The surface covered by this nanobody lies on an antibiotic biosynthesis monooxygenase from Alcaligenaceae. It spans a helical stretch, the neighbouring strands and the loops that join them, and it mixes aromatic and aliphatic side chains with histidines and charged groups. All structures and binding effects described here were predicted by computation, and none was measured in the laboratory.

Target sequence: MFVNLIYFPEIKKGKEEAFLAWFDESNRRLSSFPGFVRRTLLEPVSAGQYVGLIEHASKKTFMDMHHSPTQAELRMLGRSIFDGEPDPQFYEIVRGV

Starting nanobody sequence: QVQLVETGGGLVQAGGSLRLSCAASGRTFSIATMAWFRQAPGTEREFVALINRDGSTKYADSVKGRFVISRDNDKNMAYLQMNSLKSEDTAIYYCGASIYDAFGYGYHEGYYAYWGQGTQVTVSS

Modelled complex:
């Protein structure tokens, strides 16, 4: 199972509500793609950044979704929310329950 | 559809400079991001630099301050100026392209739909 951990940059002043709505809309629009497992937003327990936890059946199914016009549109909308760009890190799950 | 061709590779002494070119043809109007990746024998293909349509750039830490990526949208060209070359820069250099804005994903080779065949860069000590 493929995991994308997205470290979101600083949210522009006054845009936190827009960020949360944007993440929820992304979940709604991307959940119908083949290989979708789950999308979760993590808030830091202490000081830090929001983290998106994105799970897909495989890297291939994630990349097929990522290359879609739907994903491209959501990235464009995200540009107005952040001071900077997200930092996605890719993983494979090798242990779990 | 987009085709990419890299040129400008070769043998160069450590401390020297080299300029790579990537020529795009086909449906080039749709290209949003162009990038250089490299692959040394026995390793995975690694990110070097990217440039977006608006001219914004990103670099791998290992090449920051030494390499400069640029593009000429009128000629559908991307360039990689490589200065202060080291033996660890020895690799096949690949040009990649995507029709979508990278927005943080440009470090990952899977983001790019189109690739050239590569050009060899060899840095001798």
């Amino acid at each position: 199972m493929f995991v994308n951990l997205i470290y979101f940059p600083e949210i522009k002043k006054g845009k936190e509500e827009a960020f949360l709505a944007w993440f929820d809309e992304s979940n709604r629009r991307l959940s119908s793609f083949p290989g979708f497992v789950r999308r979760t937003l993590l808030e830091p327990v202490s000081a830090g950044q929001y983290v998106g936890l994105i799970e897909h059946a495989s890297k291939k199914t994630f990349m097929d979704m990522h290359h879609s016009p739907t994903q491209a549109e959501l990235r464009m909308l995200g540009r107005s929310i952040f001071d900077g760009e997200p930092d996605p890190q890719f993983y494979e799950i090798v242990r779990g329950v | 559809q987009v085709q990419l061709v890299e040129t400008g590779g070769g043998l160069v002494q450590a401390g020297g400079s080299l300029r790579l070119s990537c020529a795009a043809s086909g449906r080039t109007f749709s290209i949003a991001t162009m990038a250089w990746f490299r692959q040394a024998p026995g390793t995975e293909r690694e990110f070097v630099a990217l440039i977006n349509r608006d001219g914004s750039t990103k670099y791998a830490d290992s090449v920051k301050g030494r390499f400069v990526i640029s593009r000429d949208n009128d000629k559908n060209m991307a360039y990689l100026q490589m200065n202060s070359l080291k033996s660890e820069d020895t690799a096949i250099y690949y040009c990649g392209a995507s029709i979508y804005d990278a927005f943080g994903y440009g470090y990952h080779e899977g983001y790019y739909a189109y690739w050239g065949q590569g050009t060899q860069v060899t840095v001798s000590s």

Residues are numbered sequentially along each chain, without an antibody numbering scheme. The starting nanobody met the target mainly through CDR3, with Lys58 reaching in from CDR2. Each variant was made from, and compared with, the best design at that point, called the parent.

## Variant 1: Tyr112Trp

Tyr112Trp, in CDR3, left predicted binding about the same, and the parent was kept. The tyrosine only grazed the target's His67, as did the tryptophan, so the larger ring found nothing more to engage. Elsewhere, the binder's Asp101 lost its backbone hydrogen bond to the target's Arg75, at no evident cost.

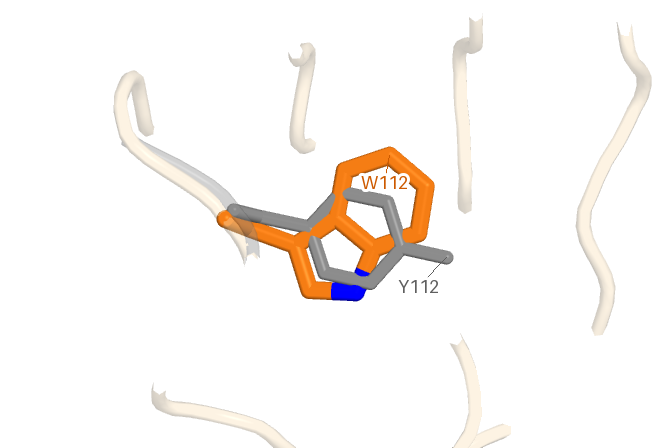
Tyr112Trp, with the old side chain in gray and the new one in orange; target residues, blue in the close-ups, are too distant to be drawn here. Only one of the repeated predictions is pictured each time, with dashes for its possible hydrogen bonds; only those that persist from model to model count as bonds in the text.

## Variant 2: Tyr112Asp

The predicted effect of Tyr112Asp was negative, and it was not carried forward. The variant could not be placed on the target with confidence. Tyrosine's marginal contact with the target's His67 hardly explains this. Since tryptophan was tolerated, an aromatic ring here may support the binder's own loop in a way that a small, charged side chain cannot.

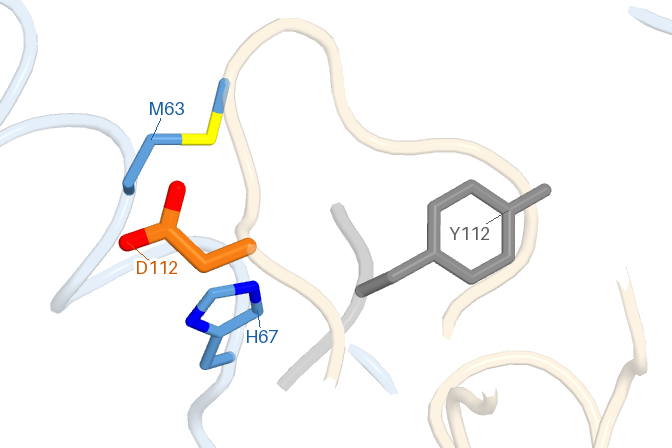
Tyr112Asp, laid onto the parent's pose, with target residues Met63 and His67.

## Variant 3: Tyr111His

Tyr111His, in CDR3, was predicted to strengthen binding greatly, and this variant became the parent. Tyrosine had packed against the target's His66, whereas histidine hydrogen-bonded to it. Both made a backbone hydrogen bond to the target's His67. An imidazole ring can donate or accept a hydrogen bond, and this more specific pairing probably contributed to the gain.

Elsewhere, the binder's Tyr100 lost contact with the target's Pro69. The binder's Asp101 gave up its backbone hydrogen bond to Arg75 but was no longer close to the like charge of the target's Glu85, which may also have helped.

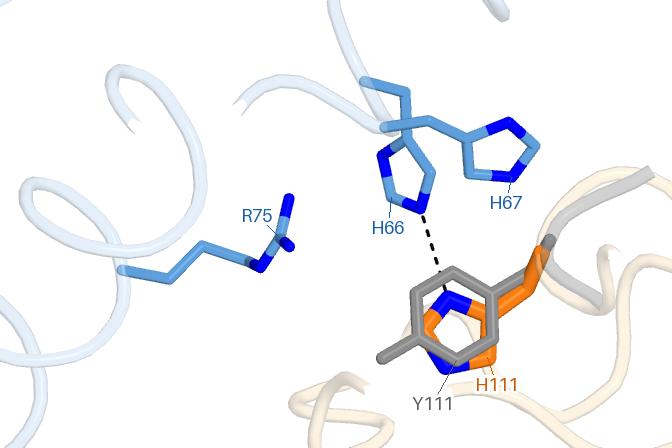
Tyr111His with target residues His66, His67 and Arg75.

## Variant 4: Tyr105Pro

Tyr105Pro had a strongly negative predicted effect and was discarded. In the parent, this CDR3 tyrosine hydrogen-bonded to the target's Asn4 and lay against Phe62, His66, Pro88 and Phe90. With proline, no reliable pose emerged. Proline offers neither the reach of the aromatic ring nor its hydroxyl, and its constraint on the backbone may have added to the loss.

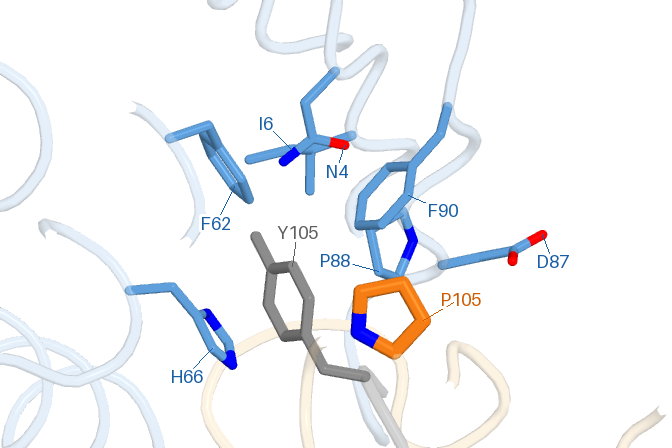
Tyr105Pro, laid onto the parent's pose, with target residues including Asn4, Phe62, His66, Pro88 and Phe90.

## Variant 5: Tyr105Leu

Tyr105Leu was predicted to weaken binding sharply, so the parent stood. Again the model found no convincing placement. Leucine is hydrophobic and lacks proline's backbone constraint, yet it could not stand in for tyrosine. The site probably needs a flat ring among the target's Phe62, His66, Pro88 and Phe90, a hydroxyl for Asn4, or both.

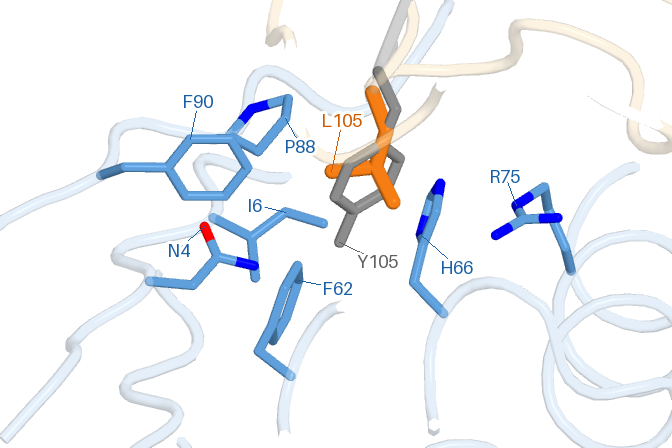
Tyr105Leu with target residues including Asn4, Phe62, His66, Pro88 and Phe90.

## Variant 6: Gly104Pro

For Gly104Pro, the predicted effect was strongly negative, and glycine was retained. This CDR3 residue made a backbone hydrogen bond to the target's Glu85, while the proline variant had no dependable pose. Proline lacks the amide hydrogen that a backbone can offer a carboxylate, and it cannot adopt many of glycine's conformations. Either difference could have upset the loop between the binder's Phe103 and Tyr105.

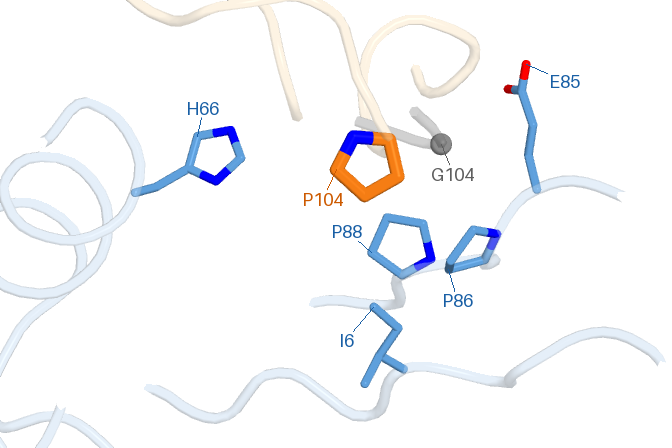
Gly104Pro with target residues including Glu85, Pro86 and Pro88.

## Variant 7: Tyr107Phe

The predicted effect of Tyr107Phe was roughly neutral, and the parent was unchanged. In the parent's model, this CDR3 tyrosine hydrogen-bonded to the target's Asp87 and Gln89 and to the backbone of Pro88. Phenylalanine, which lacks the hydroxyl, made no consistent contact. Those bonds apparently added little, perhaps because water could satisfy the same groups about as well.

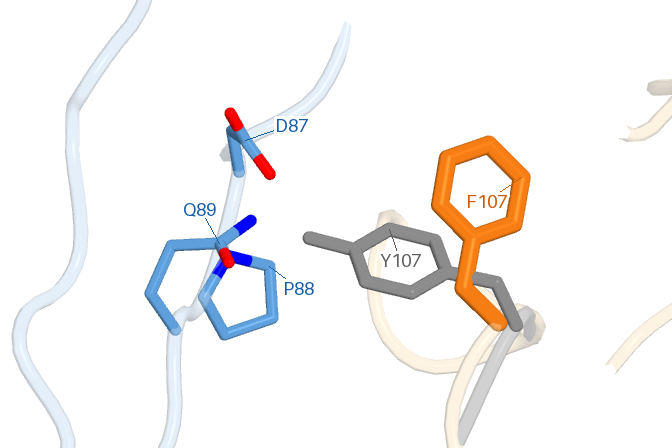
Tyr107Phe with target residues Asp87, Pro88 and Gln89.

## Variant 8: Phe103Glu

Phe103Glu was predicted to weaken binding severely and was dropped. The CDR3 phenylalanine had rested against the target's Arg75, Arg79, Glu85 and Pro86, and its replacement left the complex without a confident arrangement. The arginines might seem to invite an acid, but their long side chains also provide surface for a ring to pack on. Glutamate probably forfeited that packing while bringing a negative charge near the target's Glu85.

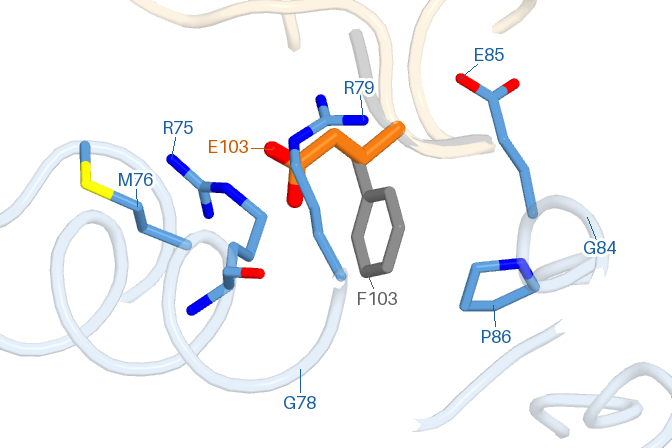
Phe103Glu, laid onto the parent's pose, with target residues including Arg75, Arg79, Glu85 and Pro86.

## Variant 9: Lys58Asn

Lys58Asn, in CDR2, made no appreciable difference to predicted binding and was not adopted. Lysine formed a salt bridge with the target's Glu85, whereas the shorter, neutral asparagine had no lasting contact. The bridge thus seemed dispensable, as charge pairs often are when water competes for them.

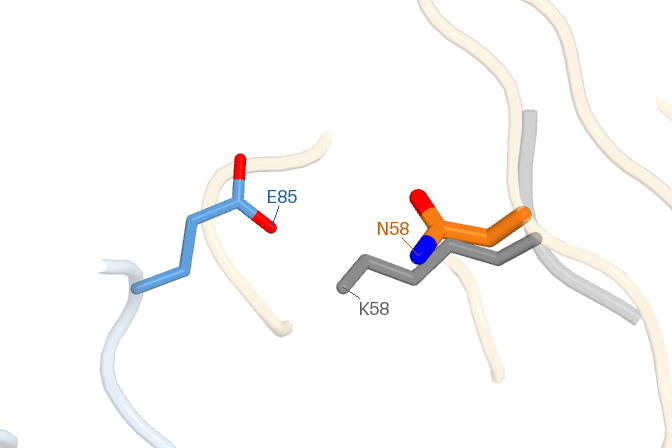
Lys58Asn with target residue Glu85.

## Variant 10: Gly110Val

Gly110Val, in CDR3, had a positive predicted effect and gave the next parent. Glycine had contributed only a backbone hydrogen bond to the target's His67. Valine kept it and added packing against Lys59, Phe62, Met63 and Phe90, so its branched side chain seemed to fill a largely hydrophobic space that glycine had left empty.

Other contacts shifted too. The binder's Phe103 gained packing on the target's Gly78 and Phe82, and the binder's Tyr105 lost contact with Phe62. The binder's Tyr100 lost a hydrogen bond to the backbone of His67 and came to rest on Ser68.

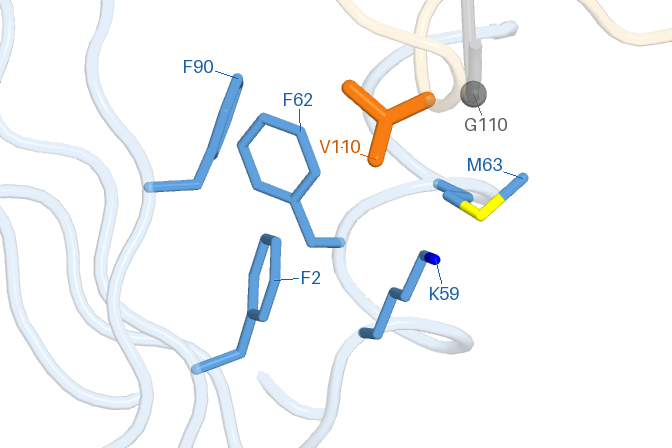
Gly110Val with target residues Phe2, Lys59, Phe62, Met63 and Phe90.

## Variant 11: His111Leu

With His111Leu, binding was predicted to weaken greatly, and histidine stayed. Leucine preserved the backbone hydrogen bond to the target's His67, but its nonpolar side chain could not make the one to His66. The binder's Phe103 also came away from the target's Gly78 and Phe82, and Tyr105 from Arg75, although the binder's Tyr100 regained its bond to the His67 backbone. Histidine outperformed both tyrosine and leucine here, which suggests that the hydrogen bond to His66 mattered more than nonpolar bulk.

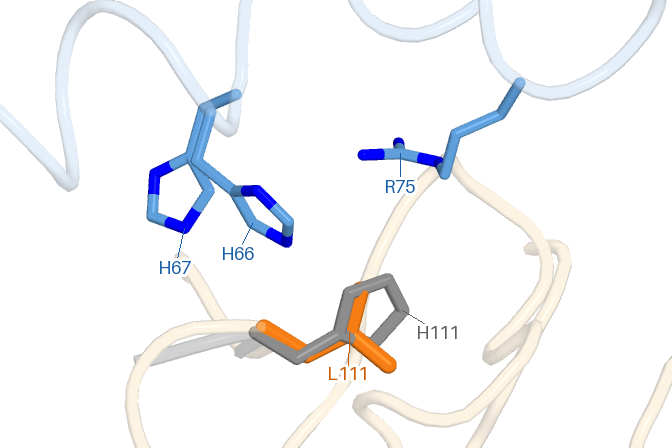
His111Leu with target residues His66, His67 and Arg75.

## Variant 12: Ala102Pro

Ala102Pro, in CDR3, was predicted to strengthen binding, and the variant took over as parent. Alanine and proline each only brushed the target's Arg75, and the binder's Val110 lost its packing on Lys59, so the contacts did not account for the gain. One possibility is that proline stiffened the loop in a shape suited to binding, just ahead of the binder's Phe103.

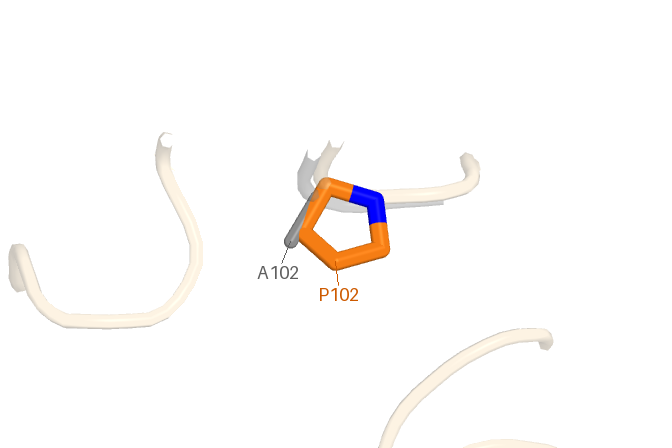
Ala102Pro, with no target residue near enough to be drawn.

## Variant 13: Ala113Tyr

The predicted effect of Ala113Tyr was strongly negative, and the substitution was set aside. The methyl group of this CDR3 alanine packed against the target's His67, but with tyrosine the binding pose was uncertain. The large ring may have had no room there, crowding His67 or the stretch of binder loop that hydrogen-bonded to it.

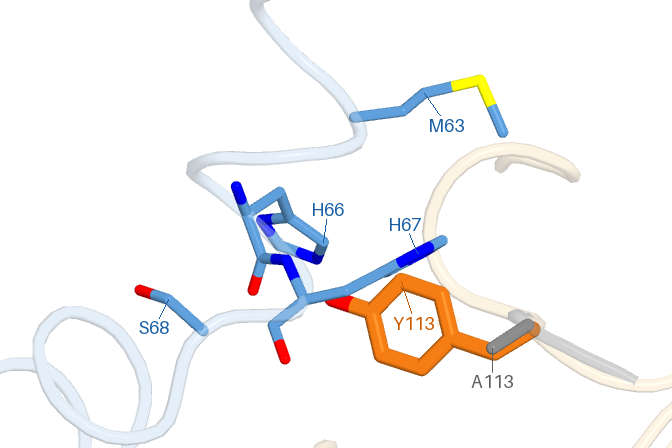
Ala113Tyr, laid onto the parent's pose, with target residues Met63, His66, His67 and Ser68.

## Variant 14: Phe103Tyr

Phe103Tyr was predicted to weaken binding by a large margin and was not kept. In this parent, phenylalanine nestled among the target's Arg75, Gly78, Arg79, Phe82, Glu85 and Pro86. Adding only a hydroxyl left no trustworthy pose. Taken with the glutamate result, this suggests a snug pocket that favors a nonpolar ring and has little tolerance for a polar tip.

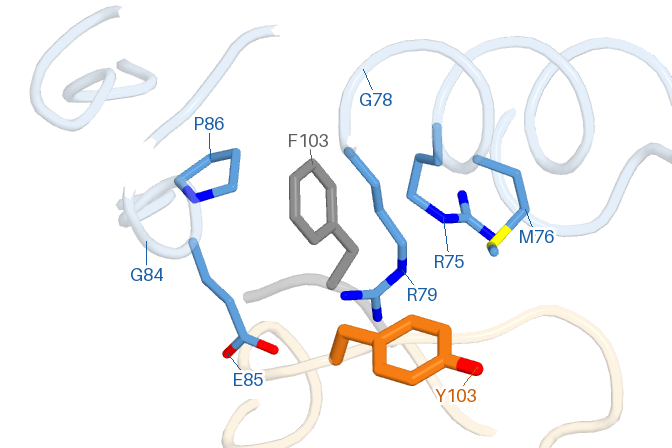
Phe103Tyr, laid onto the parent's pose, with target residues including Arg75, Gly78, Arg79, Glu85 and Pro86.

## Variant 15: His108Phe

His108Phe, in CDR3, had a negative predicted effect, so the parent was retained. Both rings packed on the target's Pro88 and Phe90, but only histidine also hydrogen-bonded to the backbone of Pro88. Losing that bond was the likely cost, since phenylalanine has no ring nitrogen with which to make it.

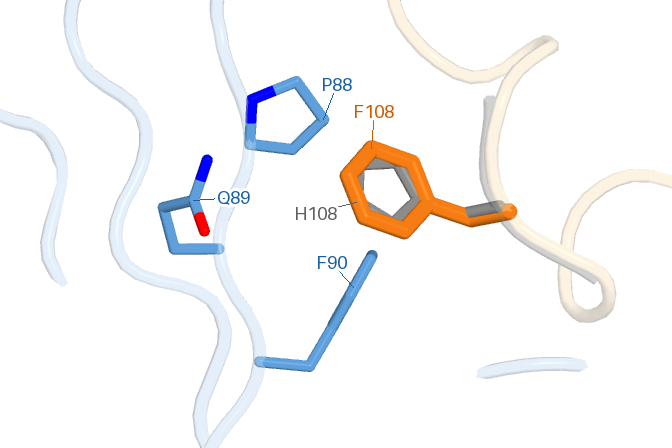
His108Phe with target residues Pro88, Gln89 and Phe90.

## Variant 16: Tyr105Leu

Tyr105Leu, now made in the parent carrying Pro102, Val110 and His111, was predicted to weaken binding greatly and was discarded. Here tyrosine hydrogen-bonded to the target's Asn4 and packed against His66, Arg75, Pro88 and Phe90. As before, leucine yielded no reliable pose, suggesting that the gains elsewhere in CDR3 had not lessened the dependence on this tyrosine.

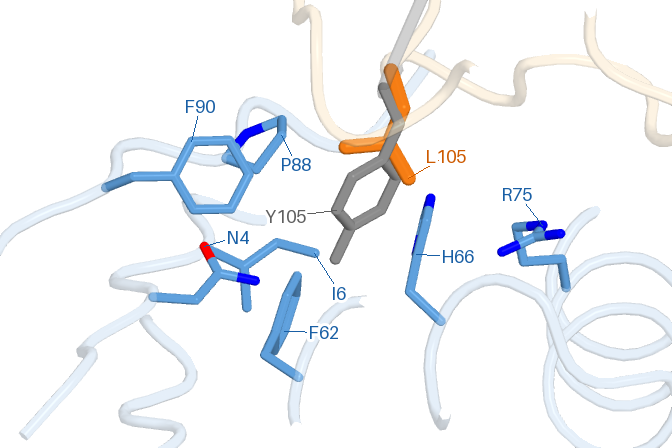
Tyr105Leu with target residues including Asn4, His66, Arg75, Pro88 and Phe90.

## The final design

The best design overall was variant 12, which combined Tyr111His, Gly110Val and Ala102Pro. It was predicted to bind far more strongly than the starting nanobody, and its interface was modelled with confidence.

Final nanobody sequence: QVQLVETGGGLVQAGGSLRLSCAASGRTFSIATMAWFRQAPGTEREFVALINRDGSTKYADSVKGRFVISRDNDKNMAYLQMNSLKSEDTAIYYCGASIYDPFGYGYHEVHYAYWGQGTQVTVSS

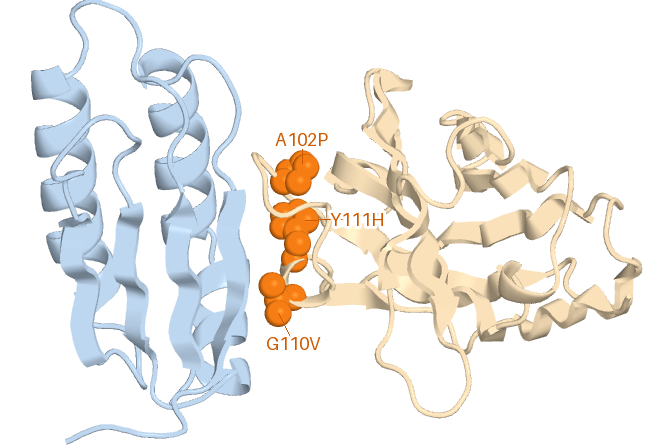
The final complex, with the target in pale blue, the binder in pale orange and the side chains that differ from the start as orange spheres.

## What the target wants from a binder

The predictions favored an interface carried by CDR3 and anchored by aromatic side chains: phenylalanine at binder position 103, between the target's Arg75–Arg79 helix and Glu85–Pro86 loop, and tyrosine at 105, reaching Asn4. Glycine was favored over proline at 104, whereas proline helped at 102. Histidine suited both 108 and 111, where it hydrogen-bonded to the target's Pro88 backbone and His66, respectively. Position 110 favored valine, a compact hydrophobic side chain, against the target's Phe62, Met63 and Phe90.

The predictions argued against a polar or charged group at binder position 103, proline or leucine at 105, nonpolar replacements for the histidines, aspartate at 112 and a bulky ring at 113. The Lys58 salt bridge and the Tyr107 hydroxyl could each be removed with little predicted change. The final model also had salt bridges from the binder's Asp101 and Glu109 to the target's Arg79 and Lys59, and packing by the binder's Tyr100 on His67, Ser68 and Ala72, but no substitution tested those positions.